# Nanobody design against a Fulvivirga 3-oxoacyl-ACP synthase

The target is a 3-oxoacyl-ACP synthase from Fulvivirga, possibly a single domain of the full protein. The site combines a strand, a neighboring helix and nearby loops. The binder is a 115-residue nanobody (VHH). All structures and binding outcomes here are computed predictions, and none comes from an experiment.

Target sequence: METRVLKYAEINSSKAIRNGEVVVDNPSQLIAKEYFKEIYMALDLKYPKFYKMDGLCQLALLATEMLIGDGDYKGDEIAIILGNKNASLSSDKQHYAAIASKENYFPSPAVFVYTLPNIMLGEICIKHKITGENSCFMMENIDADFLHTYVSHLFEADNYKYCITGFVDFTEENYIAKLFLAGSVDSSDSEATYKFDKTFNKIIP

Starting nanobody: EVQLVESGGGLVQAGESLRLSCAASGSISGIIMMGWYRQPPGKQREGVAAILSKGAKHYAESVKGRFAISKANAKNTVYLQMNSLRPEDTAVYYCKVVRGQRFYWGQGTQVTVSS

A model of the two together, with the target as the first chain:
Amino acid sequence: METRVLKYAEINSSKAIRNGEVVVDNPSQLIAKEYFKEIYMALDLKYPKFYKMDGLCQLALLATEMLIGDGDYKGDEIAIILGNKNASLSSDKQHYAAIASKENYFPSPAVFVYTLPNIMLGEICIKHKITGENSCFMMENIDADFLHTYVSHLFEADNYKYCITGFVDFTEENYIAKLFLAGSVDSSDSEATYKFDKTFNKIIP
Amino acid sequence: EVQLVESGGGLVQAGESLRLSCAASGSISGIIMMGWYRQPPGKQREGVAAILSKGAKHYAESVKGRFAISKANAKNTVYLQMNSLRPEDTAVYYCKVVRGQRFYWGQGTQVTVSS
């Protein structure tokens, strides 16, 4: 049994891609809120909580839905190990802008909610009923060497069959989600898969 | 905060050995991984070796069988024994510690392997 990349998904400002297929184009360069709404509609999601989430959570939820939303995974057999750079900086900037613009300031509840990496992971785990290990590591750029080492260790030391790994980061100016589903390949799988090695992040050029 | 002090770099001839060390201090509870990365001249930084808190060891393919990582738990110190050095091992070597959700990096130590 060899660990391989079974599925991948990317959301960037230009397009949303799942396993090499474009789900949504963004040629007009819509602001993130409107673009994420288009992705939500394209995925035919029925999850009204989405509209209460900040940009990082929305991005992570959409990318995870693109990656595993059509699968059926036992919650204790799947882990999530992600990287992130900016945490919830966009929400922090909105909060400061609201304070600065009001003479008698009363913070908006929606803007005051900080989106930490653990909140993002919590939302994903709740929606997909994931009960395995979930961790998000702060990193300047995706550290595929670390992610590969840690995920491989989980498969060797624990009974996980799958792991969602990759990188999710959001600011209004620059955002990306690159997610990969790592797992074992059986002999009956006819779908193309990719090597899970220290360069796995380059599957999506 | 975790503070990292690397030592043991230098200039050596091809075929020789070096031992790098990295001592971690400060808020050191909760370390889950310690390891070494290197940045060859003009290239991107790459992982070399790592040891997880429970002792599992991982190596880059290019160093397997030549390099060995080990840890002295009482000193919170990780070592990289580098044997059979080659000119392509020339790089700045960085210690890395993973604690909680954060990465910590050392300042780097130069290793130069001459023909």

Numbering runs sequentially along each chain and follows no antibody scheme. On the target, the strand carries C136, F137 and M138, a loop carries D143, and the helix runs through D145, F146, T149, Y150, H153 and E156.

In the starting model, the binder's CDR3 lies along the strand, where its Q101 forms hydrogen bonds. Binder V98 and F103 pack against target F137 and F146, and binder K96 makes a salt bridge with target D143. CDR1 and CDR2 add contacts along the helix.

Each variant is built from, and compared with, the best design so far, called the template. Replacements are always in the binder.

## R102Y

R102Y, in CDR3, gives a better predicted binder. The arginine only grazes target M138, whereas the tyrosine packs against it. An aromatic ring is a good partner for methionine, which plausibly outweighs the loss of packing between binder Q101 and target C136. This variant becomes the template.

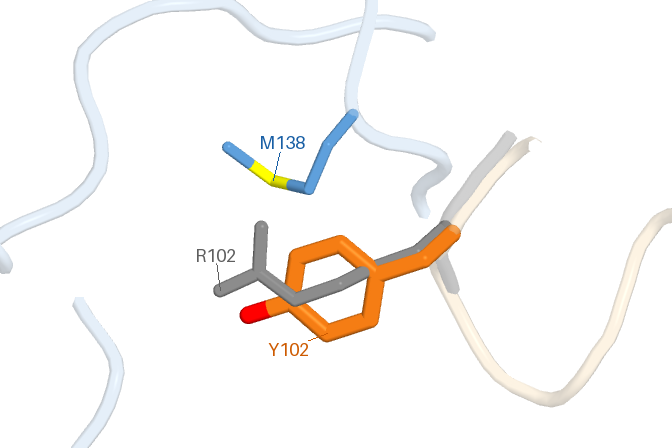
R102Y beside target M138, with the old side chain in gray, the new one in orange and target residues in blue. In every panel, a dashed line is a polar contact in that particular model; the text goes by what most predictions agree on, which may be fewer bonds.

## V98E

Replacing CDR3 residue V98 with glutamate is computed to be strongly unfavorable. The valine rests on target F137 and F146, while the variant has no reliable binding pose. The likely cause is a charge placed against aromatic rings, which cannot make up for the water a carboxylate gives up on burial. The template keeps V98.

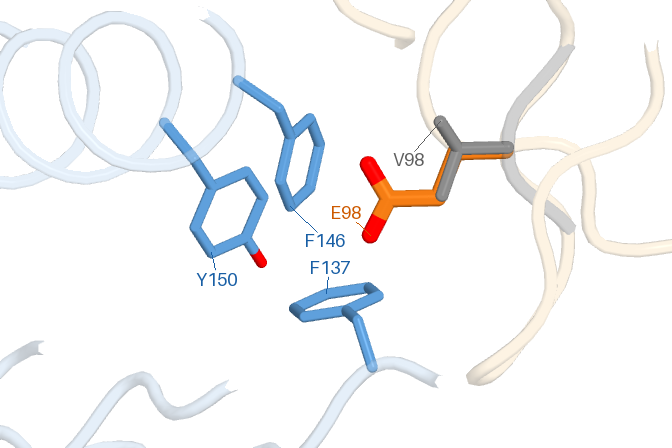
V98E overlaid on the template's pose, with target F137, F146 and Y150.

## L52E

With L52E in CDR2, the nanobody is a far poorer predicted binder. The leucine packs on target H153, and with glutamate the model no longer settles on a pose. Losing a nonpolar contact may be responsible, as may bringing a negative charge toward a helix that already carries E156. L52 stays.

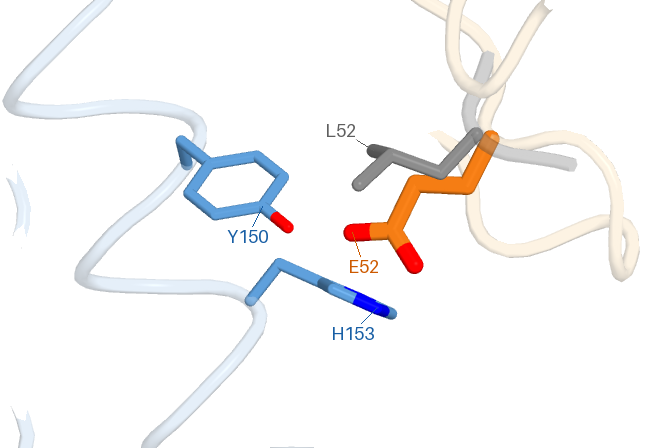
L52E overlaid on the template's pose, with target Y150 and H153.

## I32M, Y102A and F103P

Together, I32M in CDR1 and Y102A and F103P in CDR3 are computed to be highly unfavorable. In the template, I32 touches target F137 and Y150, Y102 touches M138, and F103 reaches F137, M139, D143 and F146. The variant cannot be placed with confidence. It removes both rings from this stretch of CDR3, and proline restricts the backbone, but the blame cannot be divided among the replacements. None is kept.

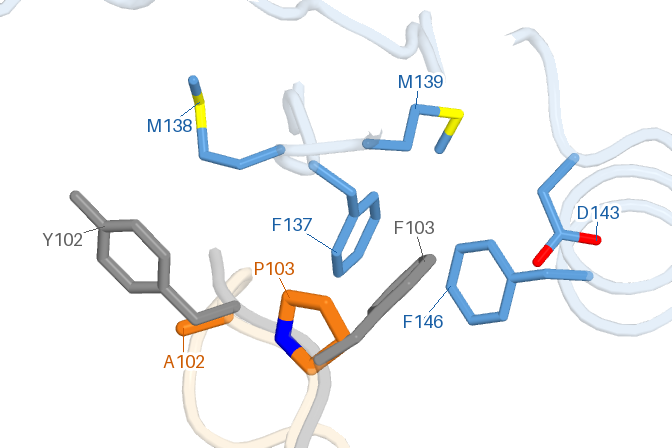
F103P and Y102A overlaid on the template's pose, with target F137, M138, M139, D143 and F146.

## F103L

F103L alone makes a much poorer predicted binder. The phenylalanine spans target F137, M139, D143 and F146, and no dependable pose emerges with leucine. Leucine is still hydrophobic but is smaller and not flat, so it may cover too little of this patch to anchor the present template, which stays as it is.

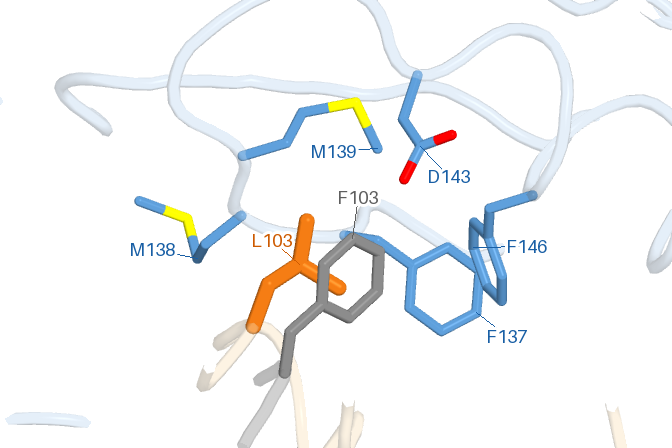
F103L with target F137, M138, M139, D143 and F146.

## L52A, V98P and F103L

The combination of L52A, V98P and F103L is computed to be very unfavorable, and it is discarded. It trims the side chain facing target H153 and alters both CDR3 residues that sit on F137 and F146, leaving no credible pose. Since F103L has that effect by itself on this template, the result says little about the other two replacements.

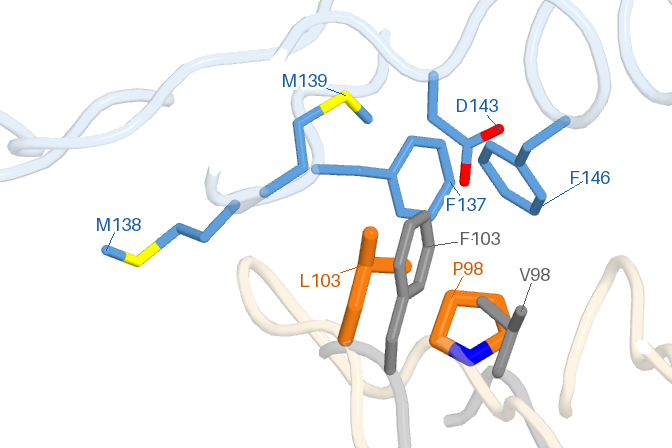
F103L and V98P with target F137, M138, M139, D143 and F146.

## L52Y

The L52Y variant is a poorer predicted binder. Tyrosine extends the leucine's contact with target H153 to T149 and Y150, and binder Q101 regains its packing on C136. These added contacts do not explain the decline. One possibility is that the hydroxyl finds no hydrogen-bond partner on the target. The template retains leucine.

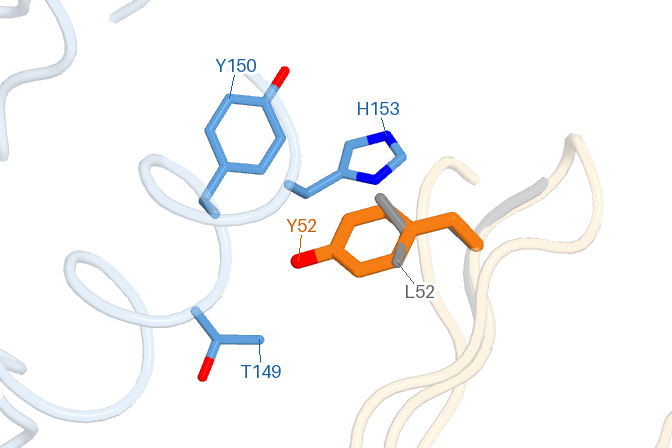
L52Y with target T149, Y150 and H153, the template being overlaid on the variant's pose.

## A50Y, L52Y and V98M

Combining A50Y and L52Y in CDR2 with V98M yields a far poorer predicted binder. In the template, A50 just brushes target T149, L52 meets H153, and V98 sits on F137 and F146. The variant's placement is too uncertain to assign contacts. All three side chains grow, so crowding is a reasonable guess, and the set is dropped.

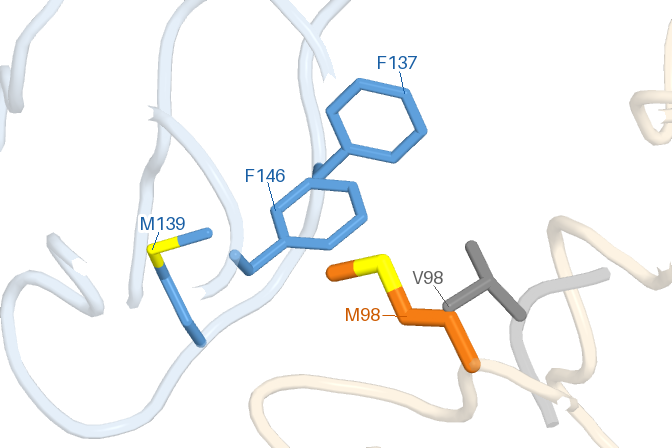
V98M with target F137, M139 and F146.

## F103V

F103V is computed to be strongly unfavorable. Short, branched valine probably cannot reach across target F137, M139, D143 and F146 as the ring does, and no trustworthy pose remains. As with leucine, shrinking this side chain alone is poorly tolerated, so F103 stays in the template.

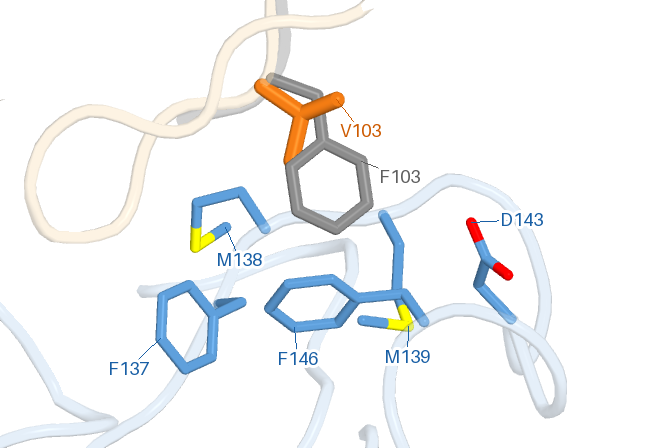
F103V overlaid on the template's pose, with target F137, M138, M139, D143 and F146.

## I28T, L52F and F103L

Introduced together, I28T, L52F and F103L produce a better predicted binder. CDR1 position 28 has no lasting target contact before or after. F52 packs on target T149 and Y150 as well as H153, while L103 keeps F137 and F146 but gives up M139 and D143. The backbone of binder framework residue G47 gains a hydrogen bond to target K198.

F103L is very costly alone, so its effect evidently depends on context. F52 covers the same helix residues as tyrosine without the hydroxyl, and may supply the anchoring that leucine at 103 lacks. No variant isolates L52F or I28T, however, so the credit belongs to the set. All three enter the template.

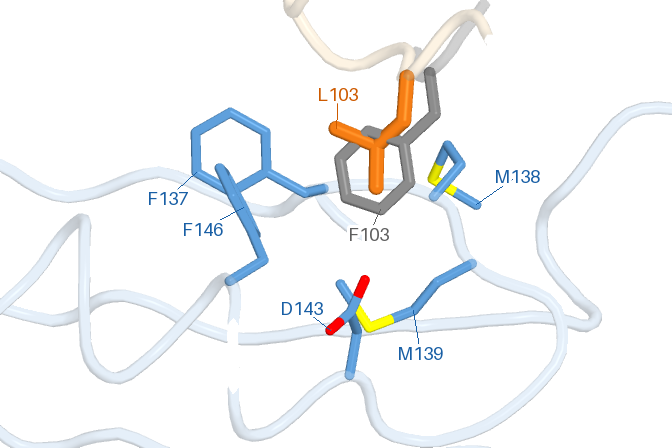
F103L with target F137, M138, M139, D143 and F146.

## F52W, A56L and Y102M

A variant carrying F52W, A56L and Y102M is a much poorer predicted binder and has no well-defined pose. In the template, F52 lies on target T149, Y150 and H153, CDR2 residue A56 grazes H153, and Y102 meets M138. Enlarging both CDR2 residues could crowd the helix, and losing the ring at 102 could also matter. The template is unchanged.

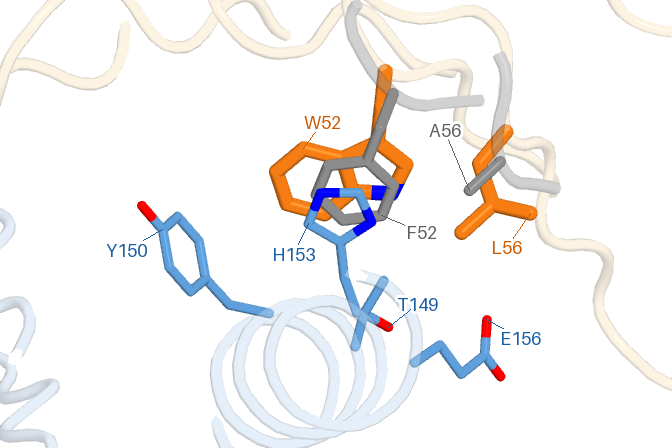
F52W and A56L with target T149, Y150, H153 and E156.

## A56K, Y102W and L103F

A56K, Y102W and L103F together are computed to be roughly neutral. K56 packs on target H153, which alanine hardly reaches, and forms a salt bridge with E156. W102 adds target L89 to the M138 contact, and F103 recovers M139, but the bond from binder G47 to target K198 disappears. Gains and losses may cancel, and surface salt bridges often contribute little. These replacements are not carried forward.

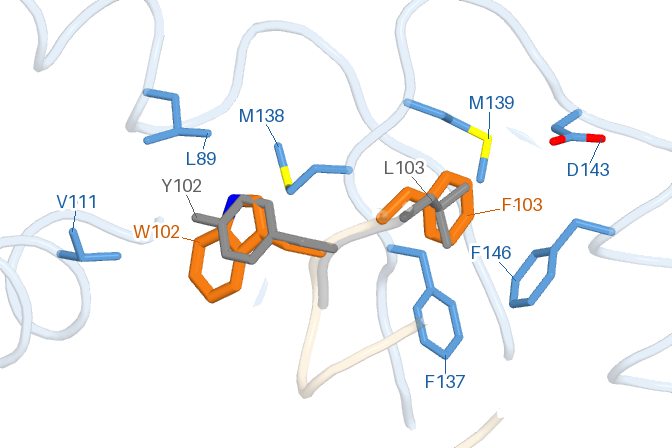
L103F and Y102W with target residues including L89, F137, M138, M139 and F146.

## H58Y

Predicted binding is about the same with H58Y in CDR2. Tyrosine keeps the histidine's packing on target T149 and H153, reaches E156, and hydrogen-bonds to H153 and E156. Binder G47 again loses its bond to target K198. The new bonds may merely replace ones to water, and the template keeps H58.

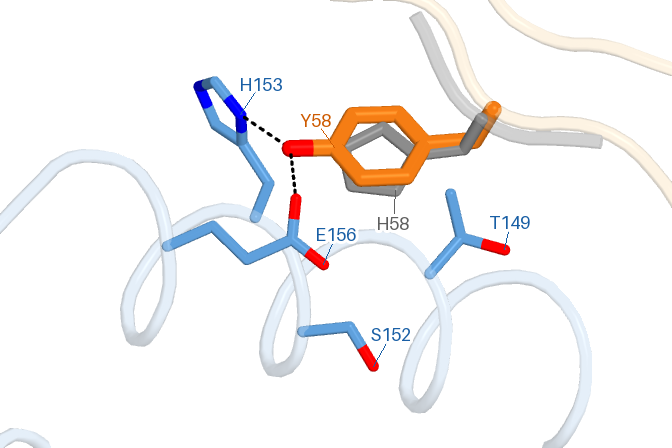
H58Y with target T149, S152, H153 and E156.

## S29F

S29F, in CDR1, is neither a better nor a poorer predicted binder. Neither side chain holds a contact with the target, so the ring presumably has nothing there to pack against. Serine is retained.

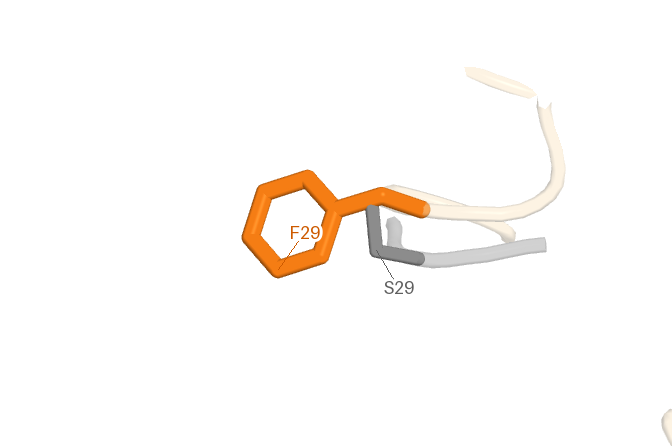
S29F, with no target residue near enough to be drawn.

## F52A, H58Y and Y102R

The set F52A, H58Y and Y102R is computed to be highly unfavorable and leaves the pose unresolved. It removes the ring on target T149, Y150 and H153, alters the adjacent helix contact, and restores the arginine that fared worse beside M138. H58Y alone is neutral, so the other two are the likelier causes. None is adopted.

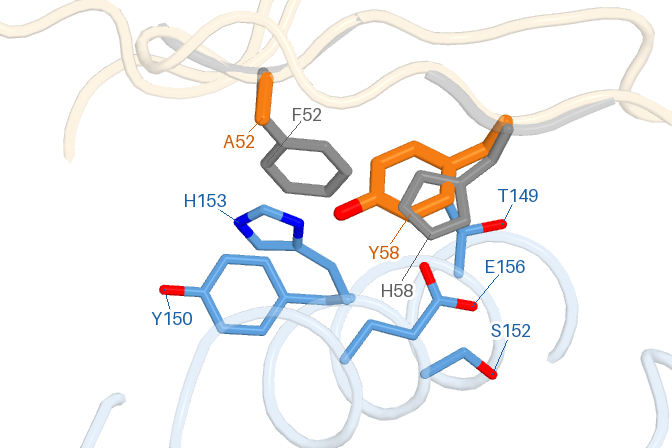
H58Y and F52A overlaid on the template's pose, with target T149, Y150, S152, H153 and E156.

## The resulting design

The best design carries I28T, L52F, R102Y and F103L. It is a far better predicted binder than the starting nanobody, although confidence in its modelled interface is only moderate.

Final sequence: EVQLVESGGGLVQAGESLRLSCAASGSTSGIIMMGWYRQPPGKQREGVAAIFSKGAKHYAESVKGRFAISKANAKNTVYLQMNSLRPEDTAVYYCKVVRGQYLYWGQGTQVTVSS

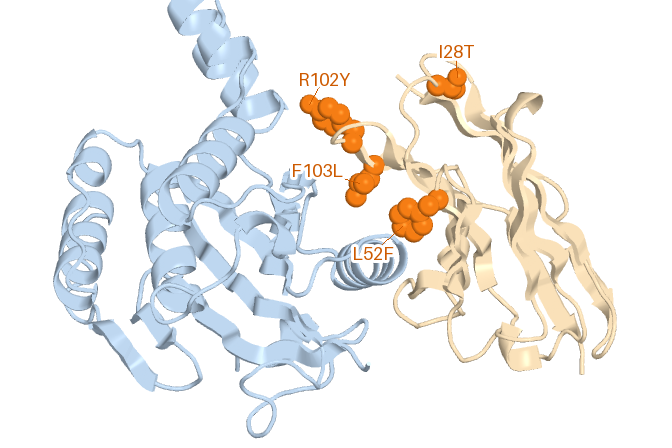
The whole final complex, with the target in pale blue, the binder in pale orange and side chains that differ from the start as orange spheres.

## What the target wants from a binder

The predictions favor nonpolar coverage of target F137, F146 and Y150, supplied by binder I32, M33, F52, V98 and L103. Valine suits position 98, and tyrosine is preferred over arginine at 102, beside target M138. Position 103 favors phenylalanine when 52 is leucine, and accepts leucine in the company of F52 and T28. At 52 the best design has phenylalanine, while tyrosine fares worse than leucine.

Polar contacts surround this core, though no replacement tests them directly. Binder K96 pairs with target D143, binder Q101 hydrogen-bonds to target N118 and the backbone of C136 and M138, and the binder's G47 backbone bonds to target D145 and K198.

The predictions argue against glutamate at 52 or 98, against shrinking 103 on its own, and against the tested combinations that enlarge several interface residues within or beside position 52. Extra polar contacts to target E156 and added bulk at binder position 29 bring no clear computed gain.